# Fitting a nanobody to a bacterial acyl carrier protein

A protein surface that mixes hydrophobic and charged side chains poses a chemical problem: a binder must exclude water from the former while leaving the latter solvated or paired with polar partners. The site considered here, on a bacterial acyl carrier protein, was such a surface, spread across helices and loops. The binder was a nanobody of 126 residues. All structures and outcomes were computed, and none was measured in an assay.

Target sequence: MKEYIPKIRAFIFENFLFDAEEDSLQNESSFLEQGIIDSTGVLELVEWLEEEFSITVDDDELIPENLDSVLLLSAYIDRKKQA

Starting nanobody: QVQLVESGGGLVQPGGSLRLSCAASGFDSSRLKPLLMGWFRQAPGQGLEAVAAIIVNDGSTYYADSVKGRFTISRDNSKNTLYLQMNSLRAEDTAVYYCAAQVSSRDDPWSIESYWGQGTLVTVSS

A model of the two together, with the target as the first chain:
Amino acid sequence: MKEYIPKIRAFIFENFLFDAEEDSLQNESSFLEQGIIDSTGVLELVEWLEEEFSITVDDDELIPENLDSVLLLSAYIDRKKQA
Amino acid sequence: QVQLVESGGGLVQPGGSLRLSCAASGFDSSRLKPLLMGWFRQAPGQGLEAVAAIIVNDGSTYYADSVKGRFTISRDNSKNTLYLQMNSLRAEDTAVYYCAAQVSSRDDPWSIESYWGQGTLVTVSS
């Protein structure tokens, strides 16, 4: 179960998808490809992740494979919390 | 040069099973790395619905609530082939099913693109 998805979605809509309808973002959608988040936005996302989930995002983990969608983020958080 | 080719669609009775395949090629020659692969479907007159996804990095899977417990996504790493096993099929599963991949460029990992197959039709009818 991906328990982090609701929090991640709320953050994205509140900070990057103003006035957007809930169905405008699929959990699989790439933040970078769709232009939802740019390089500055990645830094804001990482800061929020560390604070909200009490994790540390190491420099070598700052990659699209961990960060580029709601699903990828949820899987990344799960791995960090179980480590 | 990236190609995704679906196969395995057809006509099946309610309660039946089908296995969809998606043959992916051209990632290495195009210097692309798949991050996430999945299946989407579109019923007549409906929008595109995400059905199932697999995260390539760790094999984690995700399913739409409407198919959870009936469908299984899997990937053969050695052949770069994605599968969707569909069991206990229902009339509402009737749709064109598309394979999709989100990839990053090995030359610029922050450059992300999506690739789609042409689709394979699944009809569930008596």

Residues are numbered sequentially along each chain, without an antibody numbering scheme.

In the starting model, Trp110 and Ile112 of the binder's CDR3 loop lay against target Leu32 and Pro64, while CDR1 and CDR2 reached target Leu71 and Leu72. Salt bridges joined binder Lys33 to target Glu65 and binder Asp58 to target Arg79. Each candidate was built from the running best, initially this design, and compared with it.

## W110I

The W110I variant was predicted to perform far worse than the running best. The binder's tryptophan had rested against target Leu32, Val42, Leu62, Ile63 and Pro64, and with isoleucine the nanobody could not be placed reliably. Isoleucine is hydrophobic too, but it probably lacked the breadth to cover this patch. Trp110 stayed.

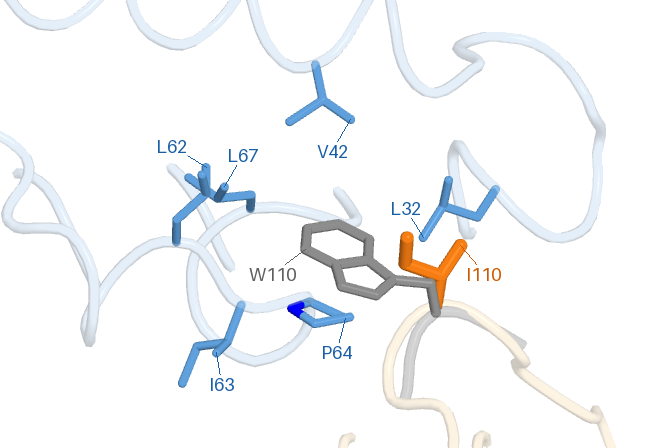
W110I is overlaid on the earlier pose near target Leu32, Val42 and Pro64, with the old side chain gray, the new one orange and target residues blue. These views use one predicted model apiece and draw its polar contacts as dashes; the text follows the consensus of the predictions, so the two can differ.

## S60Y and I112F

The model suggested that S60Y with I112F greatly hindered recognition of the target. Ser60 in CDR2 had made no lasting contact, whereas binder Ile112 had touched target Leu32, Glu33 and Pro64. No dependable complex emerged to show whether either new ring caused crowding, and the pair was discarded.

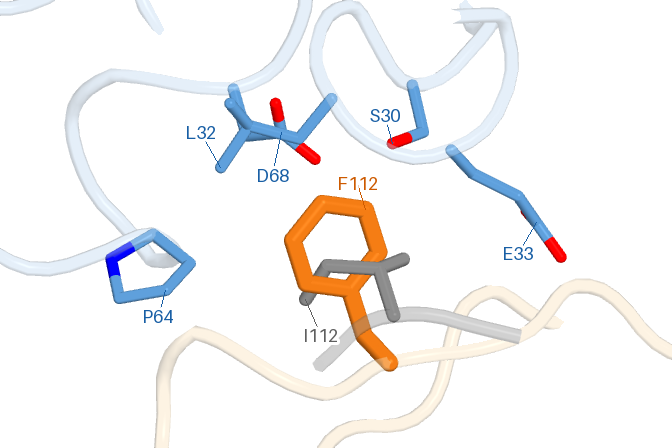
I112F is shown beside target Leu32, Glu33 and Pro64.

## S60Y

With S60Y alone, the nanobody was expected to bind less strongly. The tyrosine reached target Met1 and Ala75, and binder Tyr62 gained contact with target Glu28, but binder Lys33 lost its packing against target Glu65. New contacts thus brought no net benefit, and Ser60 was retained. Because this setback was milder than the preceding one, I112F had probably added harm of its own.

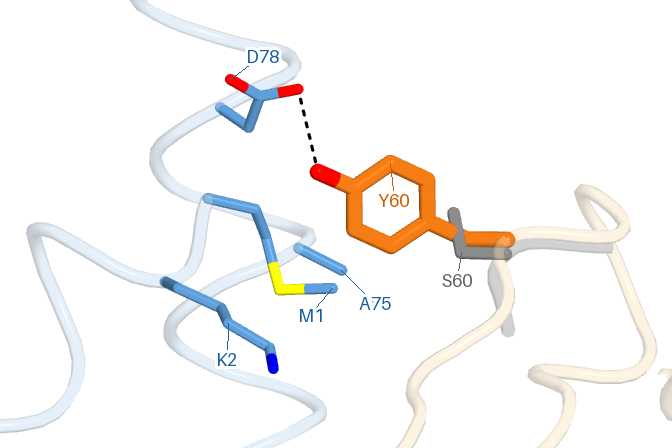
S60Y is shown with target Met1, Lys2, Ala75 and Asp78.

## L35I and Y62V

L35I with Y62V merited a look, because the pair improved predicted binding. In CDR1, Leu35 had touched target Pro64 and Glu65, and isoleucine kept only Glu65. In CDR2, Tyr62 had lain against target Lys2, Ile5 and Leu71 and hydrogen-bonded to Asn27, whereas valine met target Met1 and Leu71. Binder Asn57 also gained contact with target Glu65.

The compact, branched side chains may have let the loops settle more comfortably, although neither replacement could be credited separately. Both entered the running best.

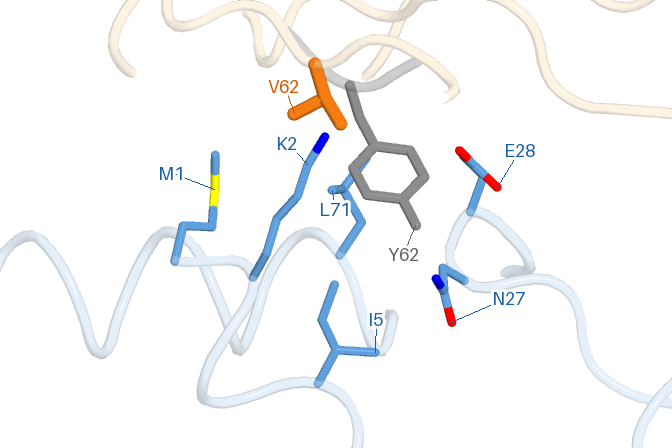
Y62V is shown among target Met1, Lys2, Ile5, Asn27 and Leu71.

## W110T and I112H

For W110T with I112H, the computed verdict was strongly detrimental. The original side chains had both covered target Leu32 and Pro64, and their replacements left the binding arrangement uncertain. More polar groups presumably suited this nonpolar surface poorly. Neither was kept.

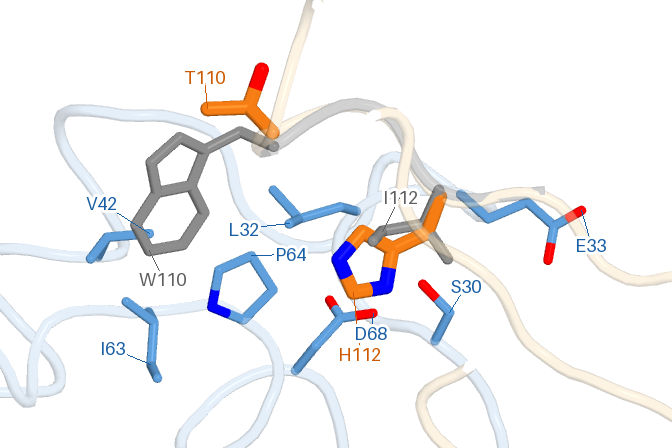
W110T and I112H are overlaid on the earlier pose near target Leu32, Glu33, Val42 and Pro64.

## I35F and L36I

With I35F and L36I in place, the modelled binder fell far short of the running best. Binder Ile35 had contacted target Glu65, and binder Leu36 had lain against target Glu28 and Leu71. The variant had no trustworthy placement. Added bulk at 35 or altered branching at 36 could have disturbed CDR1, but the effects were inseparable, and both replacements were dropped.

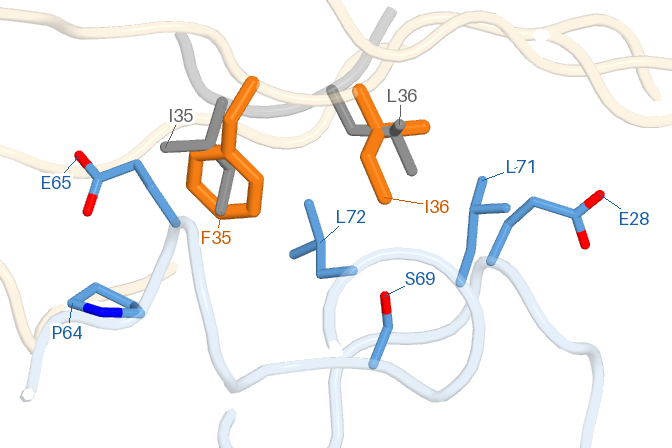
I35F and L36I are shown with target Glu28, Glu65, Leu71 and Leu72.

## I55M and W110N

The variant carrying I55M and W110N performed far worse in the prediction. Ile55 in CDR2 had touched target Leu72, but no new contacts could be assigned with confidence. Exchanging the binder's indole ring for a small polar amide was a plausible cause, which left the effect of methionine unknown. The running best was unchanged.

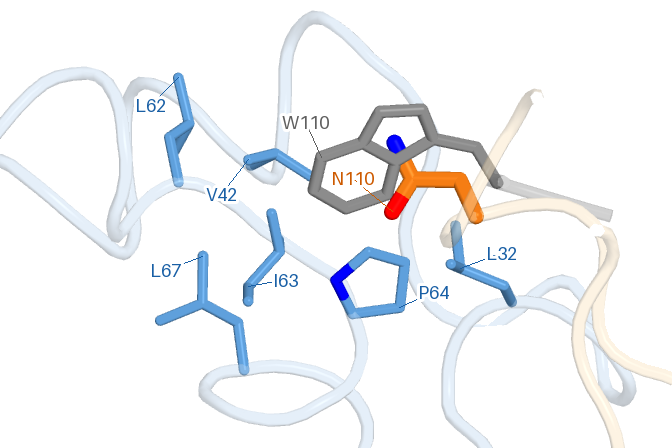
W110N is overlaid on the earlier pose near target Leu32, Val42 and Leu62.

## S114H

The calculation suggested that S114H severely hindered recognition. Ser114 in CDR3 had hydrogen-bonded to target Glu33 through both its backbone and its hydroxyl, and histidine yielded no convincing complex. The short serine probably allowed a close approach to the carboxylate that a ring obstructed. Serine was retained.

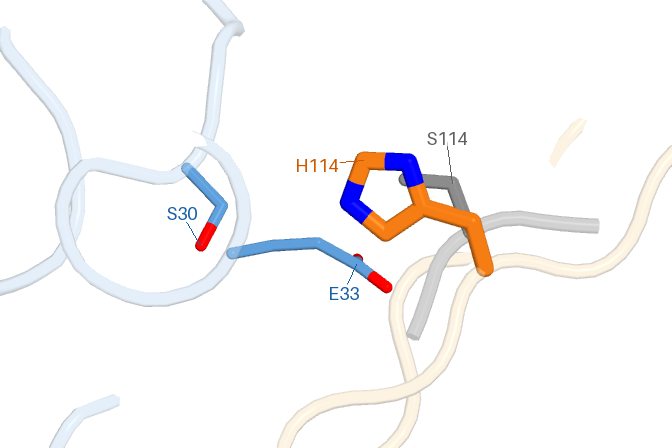
S114H is shown beside target Ser30 and Glu33.

## W110V

After W110V, the binder was expected to hold the target far less strongly, and the candidate was set aside. Tryptophan's contacts around target Val42 and Leu62 gave way to an unresolved interface. As with isoleucine, hydrophobic character alone seemed insufficient.

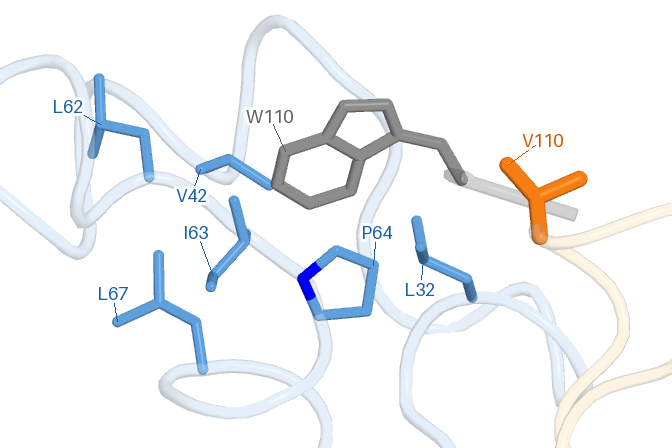
W110V is shown with target Leu32, Val42, Leu62 and Pro64.

## W110G

W110G greatly impaired predicted binding and was not adopted. Glycine left no side chain to cover the target patch around Leu32 and Ile63, and no reliable orientation was found. Extra backbone freedom may also have loosened CDR3.

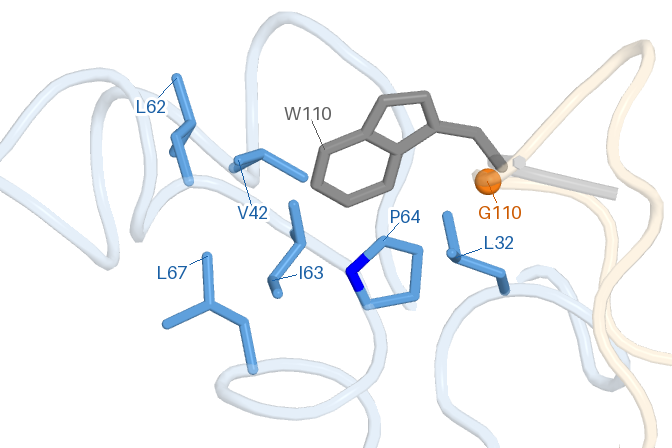
W110G is overlaid on the earlier pose near target Leu32, Ile63 and Pro64.

## D58N

The computed verdict on D58N was detrimental. Asp58 in CDR2 had pressed against target Arg79 in a salt bridge, whereas asparagine only grazed it. Since the two side chains are nearly the same size, the loss of negative charge was the likely explanation. Asp58 remained.

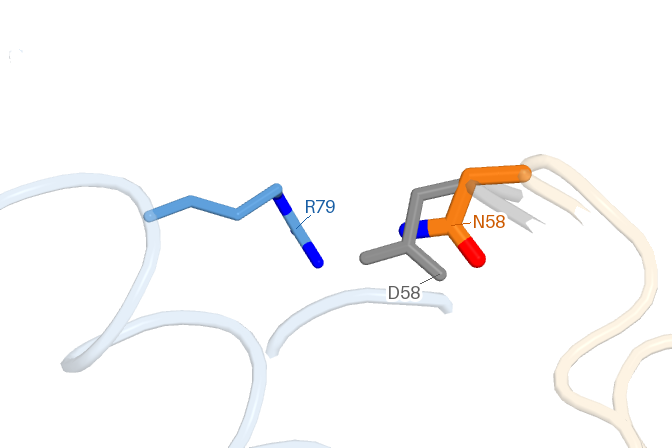
D58N is shown beside target Arg79.

## D58S and W110Y

With D58S and W110Y in place, the modelled binder appeared to underperform the running best by a wide margin. Serine scarcely reached target Arg79, so the salt bridge was gone. Tyrosine kept contact with target Leu32 and Pro64 and hydrogen-bonded to the Leu62 backbone, but no longer met Val42 or Ile63. Binder Asn57 also lost target Glu65.

The drop exceeded that of D58N, hinting that the smaller ring was an incomplete substitute, though neither replacement was tested alone. Both were rejected.

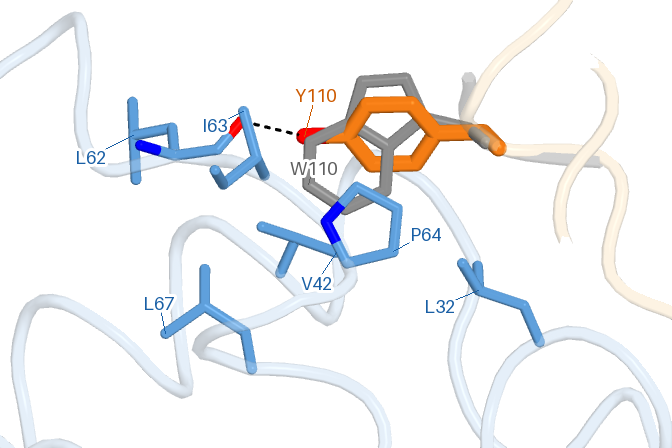
W110Y is shown among target Leu32, Val42, Leu62, Ile63 and Pro64.

## W110L

Against the target, the W110L variant was predicted to perform far worse. Of the target surface that tryptophan had covered, leucine touched only Leu32. This shrunken footprint supported the inference that the position needed a broad side chain, and Trp110 was kept.

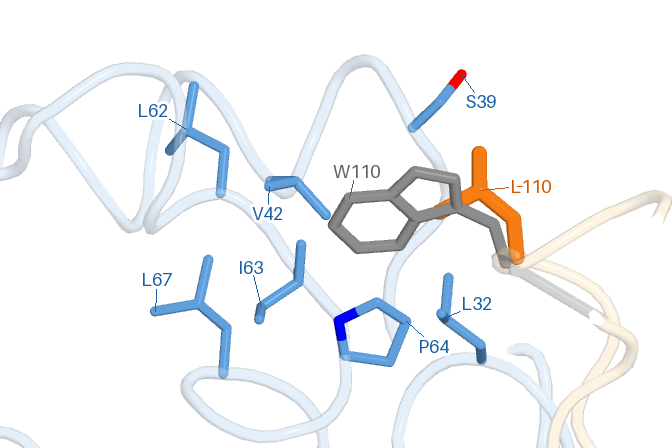
W110L is shown with target Leu32, Ser39, Val42 and Pro64.

## I112T

The model suggested that I112T greatly hindered recognition. Threonine still touched target Pro64 and formed hydrogen bonds to target Ser30 and Asp68, but gave up isoleucine's packing against Leu32 and Glu33. A backbone hydrogen bond from binder Leu48 to target Gln26 also disappeared.

Hydrogen bonds at an interface largely replace bonds to water, so the new ones probably could not repay the lost hydrophobic contact. The replacement was discarded.

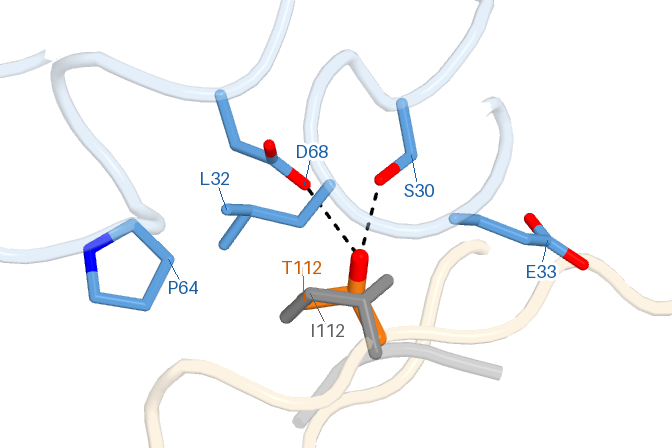
I112T is shown beside target Ser30, Leu32, Pro64 and Asp68.

## S104R and S114Y

With S104R and S114Y, the nanobody was expected to bind far less strongly. Ser104 in CDR3 had only brushed target Glu65, and the variant's placement was too uncertain to reveal whether arginine paired with it. The result resembled that of S114H, consistent with a ring disrupting the hydrogen bonds to target Glu33, although arginine may have contributed. Both serines stayed.

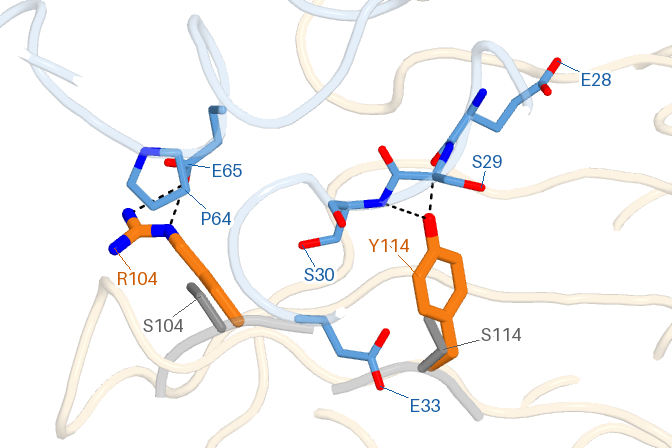
S104R and S114Y are shown with target Ser30, Glu33, Pro64 and Glu65.

## A53M and I112V

A53M with I112V deserved attention, because the pair improved computed binding. Ala53 in CDR2 had hardly reached target Leu71, whereas the longer methionine packed against it. Valine at binder position 112 preserved contact with target Leu32 while giving up Glu33 and Pro64. The bond from binder Leu48 to target Gln26 was lost here too, suggesting that it was dispensable.

Valine resembles threonine in shape, so its acceptance pointed to the importance of nonpolar character at 112. The gain could not be assigned to either replacement alone, and both were carried forward.

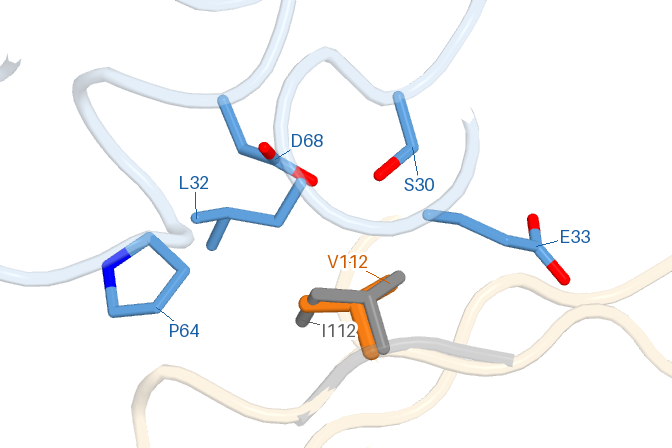
I112V is shown beside target Leu32, Glu33 and Pro64.

## Q102R and V112I

For Q102R with V112I, the predicted effect was detrimental. Arginine preserved the hydrogen bond that Gln102 in CDR3 had made to the backbone of target Glu28, and added contact with target Ser30. Isoleucine regained target Glu33 and Pro64. Elsewhere, however, binder Ile35 lost target Leu72 and binder Asn57 lost target Glu65. Extra bulk in CDR3 may have shifted the other loops away. Neither replacement was kept.

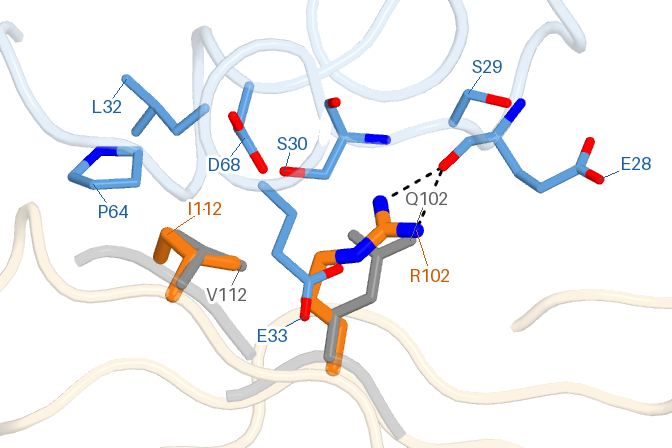
Q102R and V112I are shown among target Glu28, Ser30, Leu32, Glu33 and Pro64.

## N57I

With N57I in place, the nanobody was predicted to outbind the running best. Asn57 in CDR2 had touched target Glu65 and hydrogen-bonded to target Asn66, and isoleucine kept only the Glu65 contact. The contacts alone did not explain the gain, though isoleucine may have suited the methylene groups of the glutamate. The replacement was adopted.

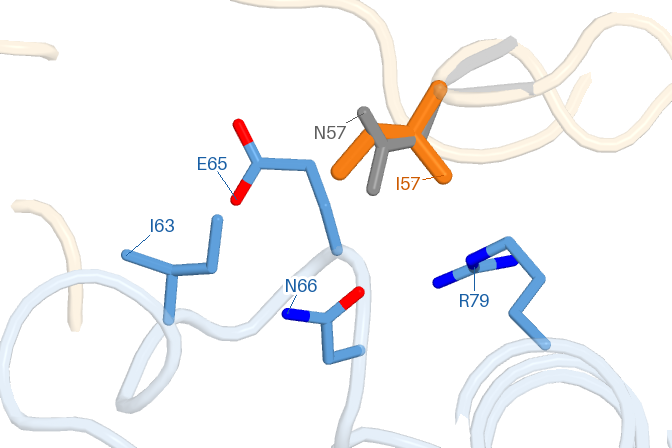
N57I is shown with target Ile63, Glu65, Asn66 and Arg79.

## The resulting design

The best design overall combined L35I, A53M, N57I, Y62V and I112V. It ranked far above the starting nanobody in the predictions, and its interface was modelled with confidence.

Final sequence: QVQLVESGGGLVQPGGSLRLSCAASGFDSSRLKPILMGWFRQAPGQGLEAVAMIIVIDGSTVYADSVKGRFTISRDNSKNTLYLQMNSLRAEDTAVYYCAAQVSSRDDPWSVESYWGQGTLVTVSS

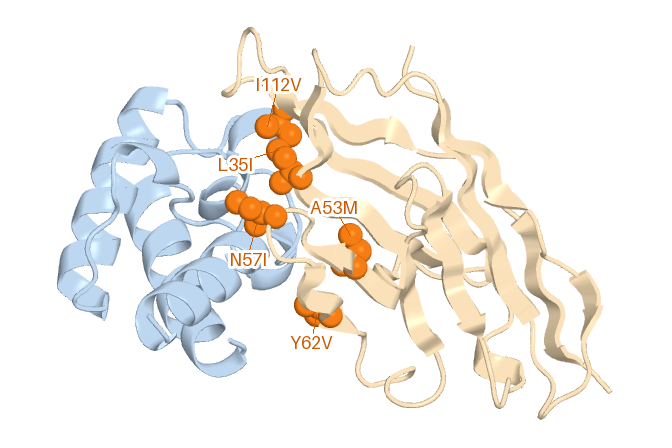
The whole final complex is shown with the target pale blue, the binder pale orange and the side chains that differ from the start as orange spheres.

## What this target wants from a binder

The predictions favored tryptophan at binder position 110, spread across target Leu32, Val42, Leu62, Ile63 and Pro64, with valine or isoleucine at 112 against target Leu32. They also favored particular polar partners: a small serine at 114 for target Glu33 and a negatively charged aspartate at 58 for target Arg79. The final model retained binder Gln102 at the backbone of target Glu28 and binder Lys33 opposite target Glu65.

In CDR1 and CDR2, the favored combination was largely nonpolar. Binder Leu36, Met53 and Val62 gathered around target Leu71, Ile35 and Ile55 met target Leu72, and Ile57 lay along target Glu65. Of these, only Ile57 was tested in isolation.

The predictions argued against smaller side chains at binder position 110, polar or aromatic ones at 112, rings at 114, tyrosine at 60 and loss of the charge at 58. Added contacts were an unreliable guide, and the designs that advanced all preserved the central hydrophobic packing and the polar pairings with target Glu33 and Arg79.